The target was the regulatory protein RecX from Francisellaceae, a member of a bacterial family that modulates the recombinase RecA. Its binding site was a surface of helices and loops, with a hydrophobic patch bordered by polar and charged residues.

Target sequence: MSLSKEKNYLLYLLAKQDYSRKQLFDKLISRDNISLNEINSLLDEFEQNKWLSDERFADVFINSEIAKFRGKKRIINTAVYQKGLSLELVESCLENQELDWFELCRQCLNKKYRDINKLQADFKLKQKAMNYLIYNGFSFDEINFALNQS

The starting design, a 91-residue minibinder: MELEELREIFEELLRELDAISSSTSPEELIRIAERLAKALLELARSSGNPESVEGFARLIIARIRSGNVPSKALMKDAAEKALKLIEEASQ

Predicted complex (target, then binder):
């Protein structure tokens, strides 16, 4: 199989958006007639040219998640399990942004639960709000701060 | 175009990219991306450059044509690669 078709396919994908190495690997492995060695050689070439960059992908991905008011735990989980990024890369990118996770948690809460006085007076509603924030990946300290100081 | 002139263009583009803020309009970002793509193509033609520079130009142009604004990070990677190649060619 000629790798020129696979190379053109990857360039077509990268022309639309950034991808992680894992995402491109998965797309190539699903195609018949390309060996693991050929896939890795092609992706190494793309990384050497900087057309493919997990660092660049992580930056774009993390910014998108922050815009949705996602917490640190969820961002790391998605980046590692779904996007195939290394934990070390994701943690480094997050540290460099110096994010205010307490404020992000407050914004996530306000996205769905706008009346804070109602939350403080209704224990069942407060529990639902807590579970929503846990699902979005916030720590207990961040959640307690948002629920008790909003 | 001479390599020194191209180097100056890429250095200016990097300074403009470093100045990007939340107030920077999408139209300004696209103009920077268009100038970057043009400079990358000129470098590729004037020096017999490796496919890497031409590939970046194609990616940036395709993003613009599809209605996507190329990211700051993509454009910085392209300009830095170009400057590295110009430096190597001048040795």
């Amino acid at each position: 199989m000629s790798l020129s078709k696979e190379k053109n396919y990857l360039l077509y994908l990268l022309a639309k958006q950034d991808y992680s190495r894992k995402q491109l690997f998965d797309k190539l492995i699903s195609r018949d007639n390309i060996s693991l060695n050929e896939i890795n050689s092609l992706l190494d070439e793309f990384e050497q040219n900087k057309w493919l960059s997990d660092e660049r992908f992580a930056d774009v991905f993390i910014n998108s998640e922050i815009a949705k008011f996602r917490g640190k735990k969820r961002i790391i989980n998605t980046a590692v399990y779904q996007k195939g990024l290394s934990l070390e890369l994701v943690e480094s990118c997050l540290e460099n942004q110096e994010l205010d996770w307490f404020e992000l948690c407050r914004q996530c809460l306000n996205k769905k639960y706008r009346d804070i006085n109602k939350l403080q007076a209704d224990f069942k509603l407060k529990q639902k709000a807590m579970n929503y924030l846990i699902y979005n990946g916030f720590s207990f300290d961040e959640i307690n701060f948002a629920l008790n100081q909003s | 175009m001479e390599l020194e002139e191209l180097r100056e263009i890429f250095e200016e583009l990097l300074r403009e990219l470093d100045a990007i803020s939340s107030s920077t309009s999408p139209e300004e970002l696209i103009r920077i991306a268009e100038r970057l793509a043009k400079a990358l193509l000129e470098l590729a033609r004037s020096s017999g450059n490796p496919e890497s520079v031409e590939g970046f130009a194609r990616l940036i142009i395709a993003r613009i044509r599809s209605g996507n604004v190329p990211s700051k990070a993509l454009m910085k990677d392209a300009a830095e690669k170009a400057l590295k190649l110009i430096e190597e060619a001048s040795q």

None of the designs was made or assayed, and both structures and outcomes were computed. At the start, the binder's third helix lay against target L11, L14, A15 and W51, while its fourth helix met target Q48, K50 and R56. Each round mutated the best design so far.

In the first round, the binding prediction for L59I+S66R was a gain, and both mutations were carried forward. In the third helix, I59 kept the leucine's packing against target L14 and W51 but gave up L11 and A15. R66 reached target K16, whereas the serine had lacked a stable partner. The added reach may have helped, although neither mutation could be credited alone.

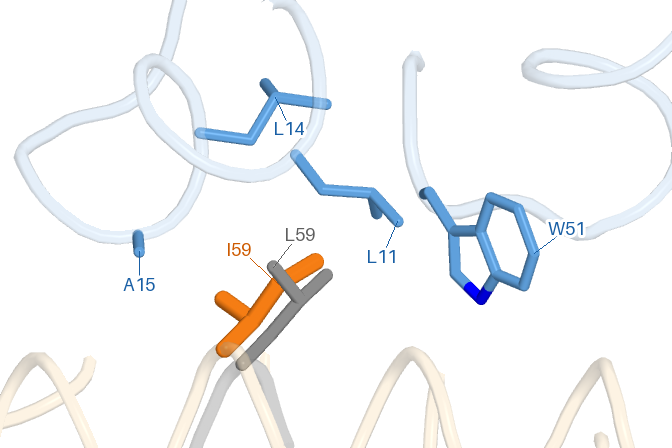
L59I beside target L11, L14, A15 and W51, with the old side chain in gray, the new one in orange and target residues in blue. The close-ups each come from a single predicted structure, whose polar contacts are dashed; only those that persist from model to model count as bonds in the text.

The R63P+K81L variant's predicted engagement with the target faded, and it was discarded. R63, in the third helix, had hydrogen-bonded to the backbone of target L14 and Q17 and formed a salt bridge with D18, whereas proline only grazed A15. In the fourth helix, L81 lost the lysine's hydrogen bond to the target Q48 backbone. Either loss could have contributed, as could proline's tendency to disrupt helices.

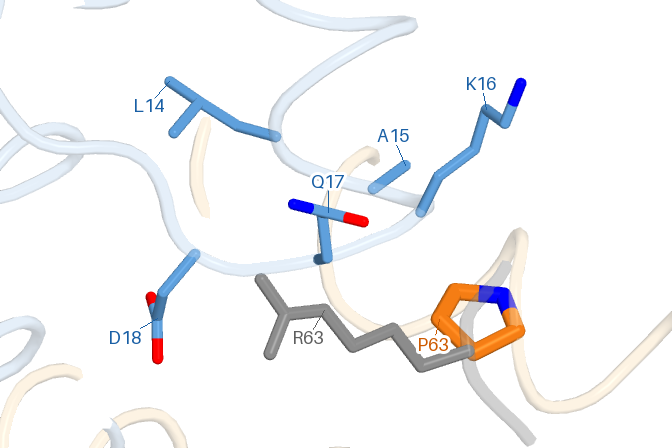
R63P beside target residues L14 to D18.

R63Q was modelled as neutral for binding and was not retained. Glutamine gave up the contacts with target Q17 and D18, but still hydrogen-bonded to the L14 backbone and rested against A15. This suggested that the salt bridge was dispensable when a long polar side chain still reached that backbone.

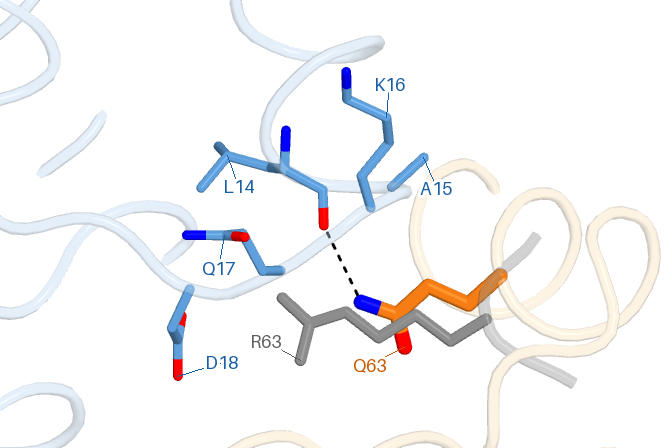
R63Q beside target residues L14 to D18.

With R58M, binding was expected to stay level with the best design so far, which remained in place. This third-helix arginine had only brushed target N8 and L11, so there was apparently little to lose when methionine made no lasting contact.

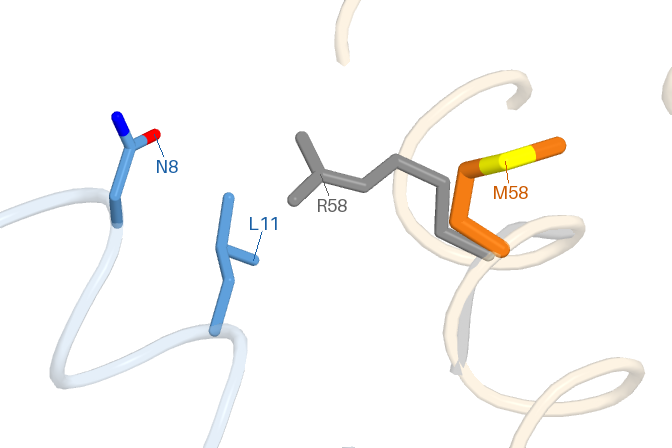
R58M near target N8 and L11.

The binding prediction for E51D was no change, and glutamate was kept. The shorter side chain, early in the third helix, lost the salt bridge with target K7 and most of the packing against W51. It also no longer sat near the negative charge of target E45, which may have offset those losses.

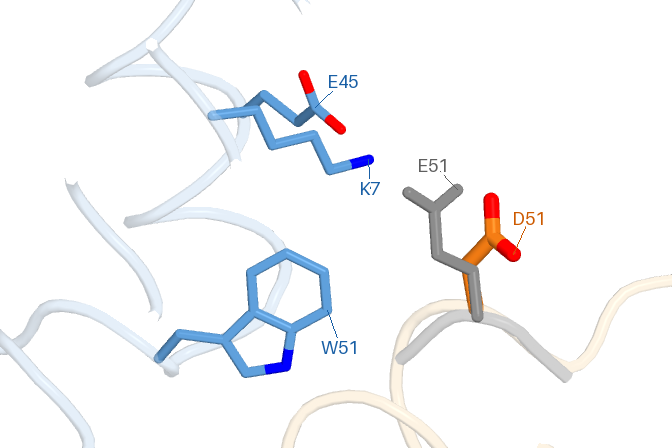
E51D near target K7, E45 and W51.

In the sixth round, the A73L variant's predicted engagement intensified, making it the best design so far. Alanine in the fourth helix had touched only target R56, while leucine lay against both R56 and D59. The larger side chain probably covered more surface, since even charged residues offer methylene groups for packing.

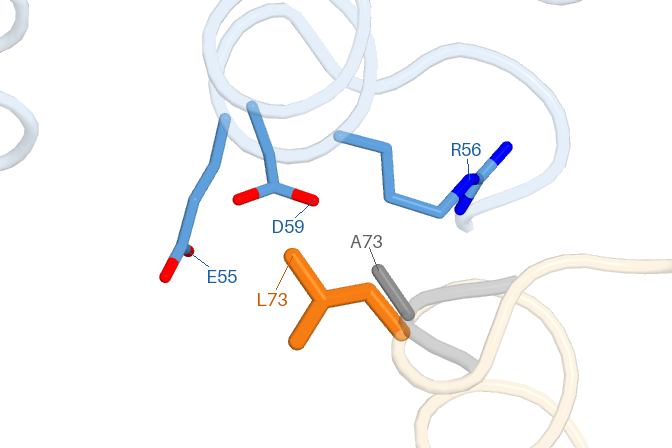
A73L beside target E55, R56 and D59.

A62Y+L74Y was modelled as a large downgrade to binding and was rejected. In the third helix, Y62 added target K16 to the alanine's contact with A15, and in the fourth, Y74 met target R56 as leucine had. However, binder I59 lost target W51, and binder R66 lost target K16. The added bulk may have displaced these contacts, though the effects of the two tyrosines could not be separated.

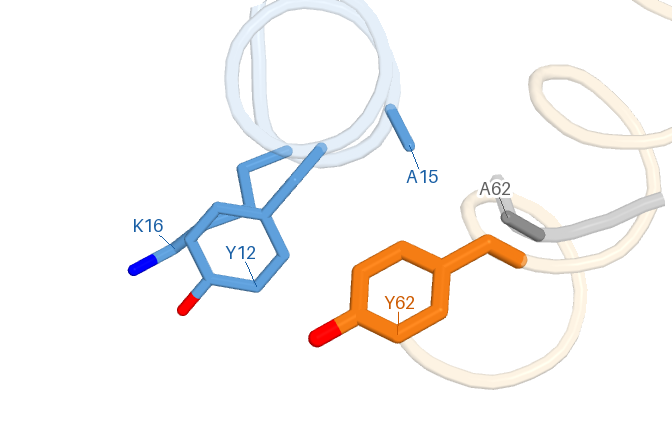
A62Y near target Y12, A15 and K16.

With R63H, binding was expected to decrease sharply, so arginine stayed. Histidine hydrogen-bonded to the target A15 backbone but lost the bonds to L14 and Q17 and the salt bridge with D18. Because glutamine had been tolerated without the last two, the shorter, stiffer side chain's failure to reach L14 was a plausible cause.

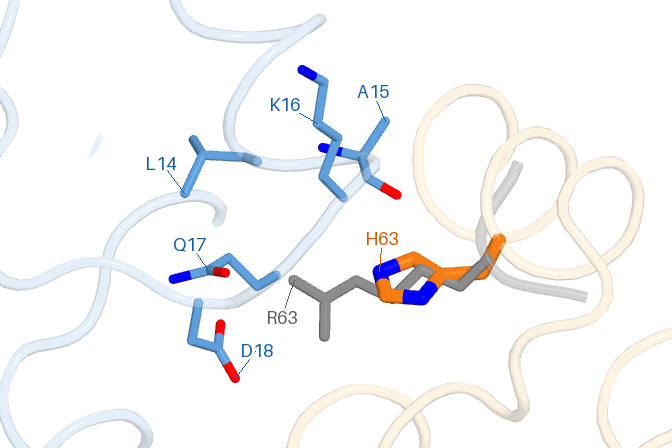
R63H beside target residues L14 to D18.

The binding prediction for A62G was a gain, and the mutation was carried forward. Glycine kept only a trace of the alanine's contact with target A15, but its neighbours engaged more fully. Binder R58 hydrogen-bonded to target N8, binder I59 met target L11, and the backbones of binder R63 and target A15 formed a hydrogen bond. Removing the methyl group probably let the helix settle closer, outweighing glycine's usual cost to helix stability.

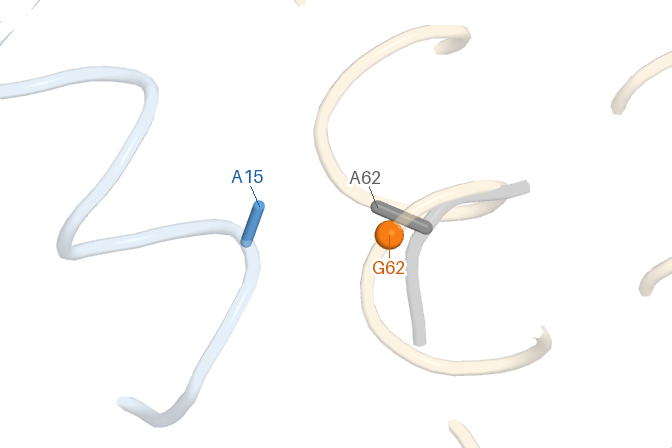
A62G opposite target A15.

In the tenth round, the E51L+I59T variant's predicted engagement fell steeply, and it was discarded. L51 could not form the salt bridge with target K7 and scarcely reached W51. The smaller, polar T59 only skimmed target L14 and A15, where isoleucine had packed against L11, L14 and W51. Given the earlier tolerance of E51D, the poorly covered hydrophobic patch was the likelier cause, but I59T was not examined alone.

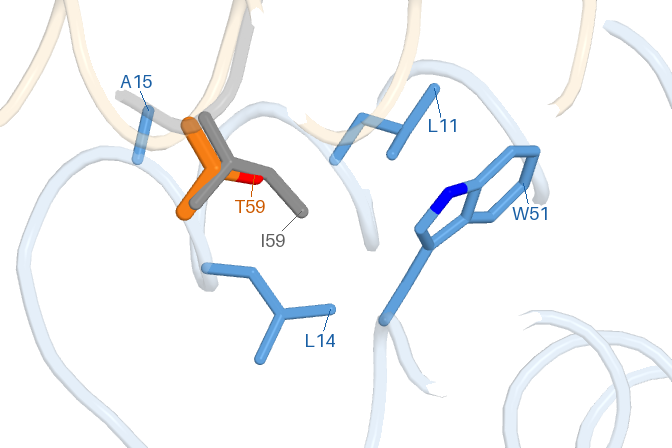
I59T beside target L11, L14, A15 and W51.

R58T was modelled as neutral for binding and was not adopted. Threonine lost the arginine's hydrogen bond to target N8 and its packing against L11, leaving a faint contact with A15. Those recently acquired interactions therefore seemed to contribute little.

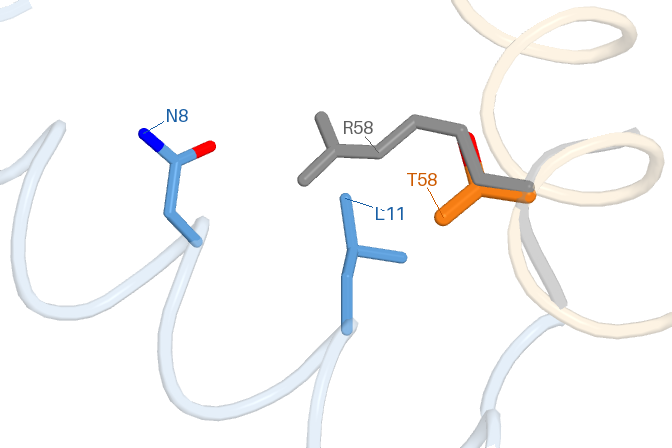
R58T near target N8 and L11.

With F56L+I59L, binding was expected to stay level, and neither mutation was kept. In the third helix, L56 held target K50 and W51 but released N49, while L59 exchanged target L11 for A15. Binder D77 and K81 gained packing against target K50, perhaps compensating for hydrogen bonds lost to target N8 and Q17. Leucine thus appeared adequate at both hydrophobic positions, at least in combination.

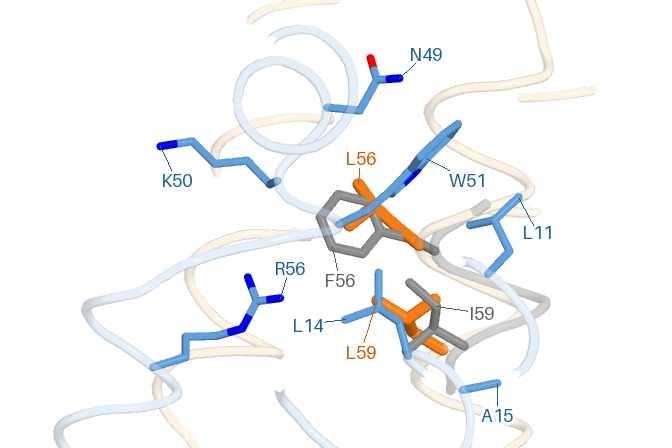
F56L+I59L among target L11, L14, A15, N49, K50, W51 and R56.

The binding prediction for R58H was no change, and the best design so far stood. Histidine preserved the packing against target L11 without the hydrogen bond to N8, again suggesting that this bond was optional.

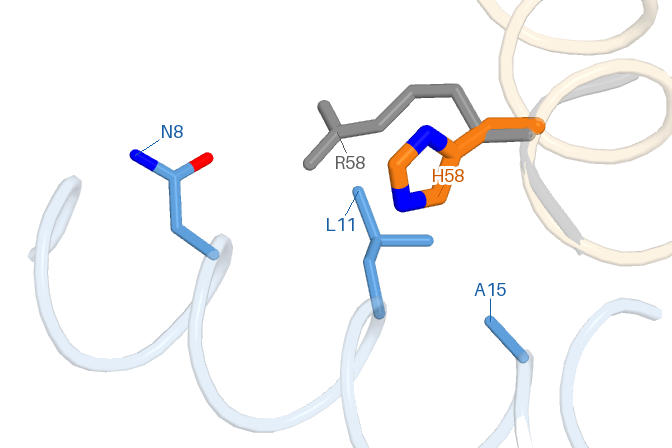
R58H near target N8, L11 and A15.

The G55F variant's predicted engagement remained steady, and glycine was retained. Phenylalanine at this third-helix position lay against target K7, L11 and W51, where glycine had made only glancing contact. Meanwhile, binder R58 left target L11 and binder K81 lost its hydrogen bond to target Q48, so the gains and losses may have cancelled.

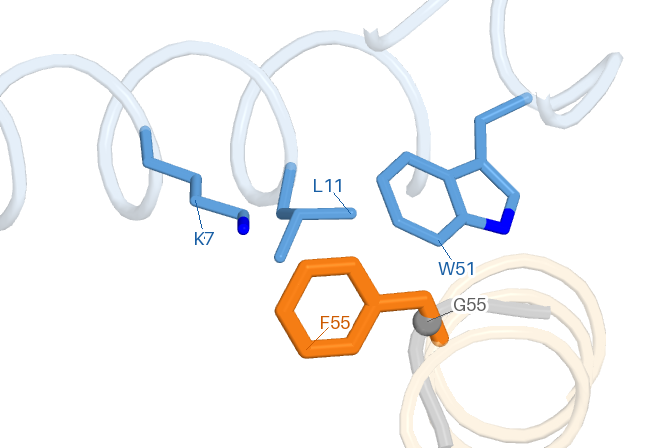
G55F beside target K7, L11 and W51.

In the fifteenth round, N68R was modelled as neutral for binding and was set aside. From the loop between the third and fourth helices, arginine kept the asparagine's hydrogen bond to the target K16 backbone and added packing against that residue. The contacts did not explain why this brought no benefit.

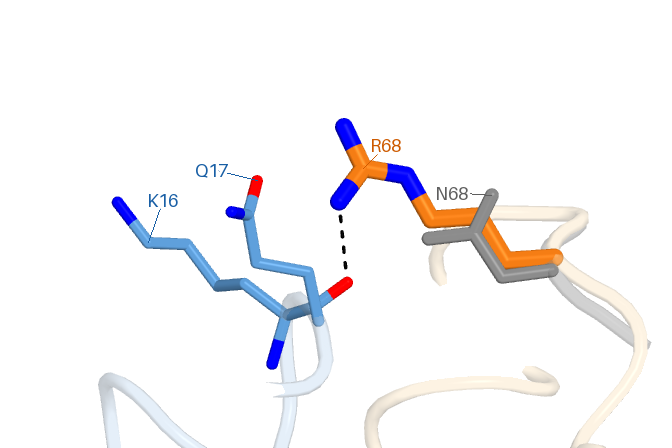
N68R near target K16 and Q17.

With R66F, binding was expected to match the best design so far, which kept its arginine. The ring maintained contact with target K16 and extended to Y12 and A15. As at binder position 55, broader aromatic contact was not sufficient for a predicted gain.

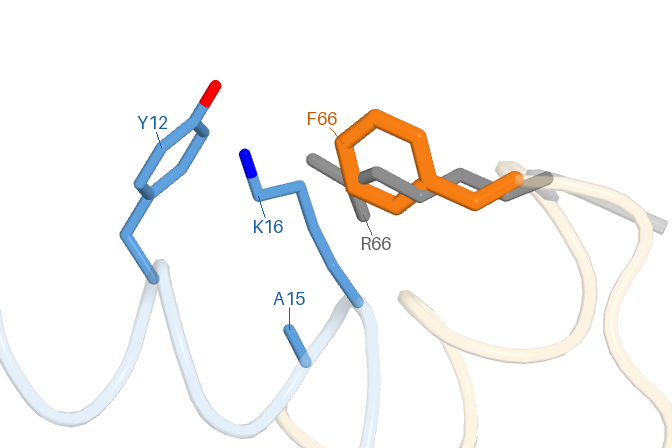
R66F beside target Y12, A15 and K16.

The binding prediction for R63A+L73R was a loss, and the pair was rejected. A63 retained only a slight contact with target A15, forfeiting the arginine's hydrogen bonds and salt bridge. R73 lost target D59 and placed a positive charge beside target R56. Binder N68 also lost its bond to target K16, although binder S71 gained one to target D18. Either mutation could have driven the decline.

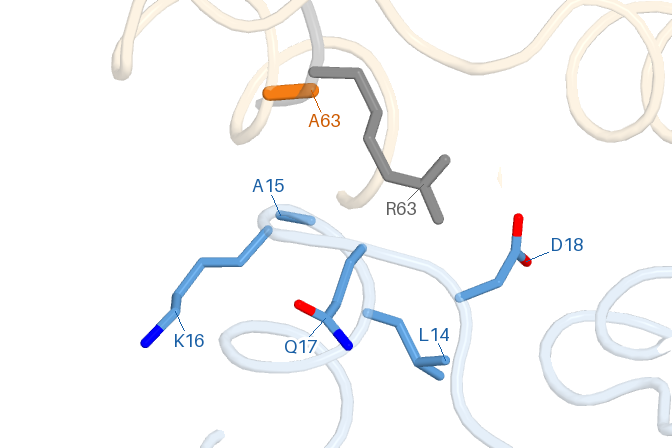
R63A beside target residues L14 to D18.

The best design overall came from the ninth round and carried L59I+A62G+S66R+A73L. It was predicted to bind far better than the starting design, and its interface was modelled with confidence.

Final sequence: MELEELREIFEELLRELDAISSSTSPEELIRIAERLAKALLELARSSGNPESVEGFARIIIGRIRRGNVPSKLLMKDAAEKALKLIEEASQ

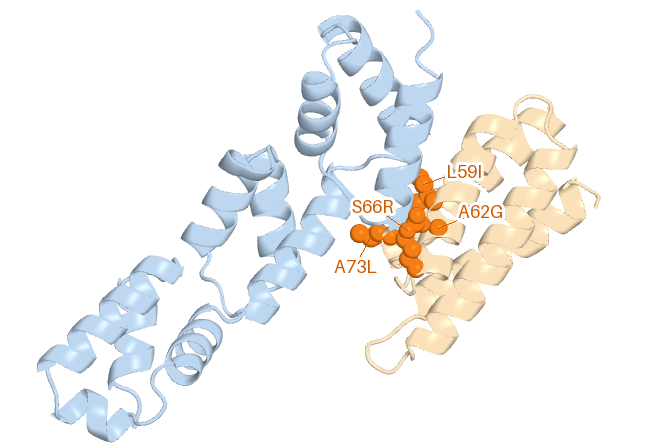
The final complex, with the target in pale blue, the binder in pale orange and side chains that differ from the start as orange spheres.

Taken together, the predictions favoured hydrophobic side chains at binder positions 56 and 59, covering target W51 and L14, and a long hydrogen-bond donor at position 63, either arginine or glutamine, reaching the target L14 backbone. They preferred glycine at binder position 62, where the helix passed target A15, and leucine at 73, against target R56 and D59. Binder D77 formed salt bridges with target K50 and R56, but was never varied. Binder positions 51, 55, 58, 66 and 68 each tolerated substitution. The clearest thing to avoid was histidine at 63. On the less direct evidence of paired mutations, the predictions also disfavoured proline or alanine at 63, a small polar residue at 59, arginine at 73, and bulky aromatics at 62 and 74.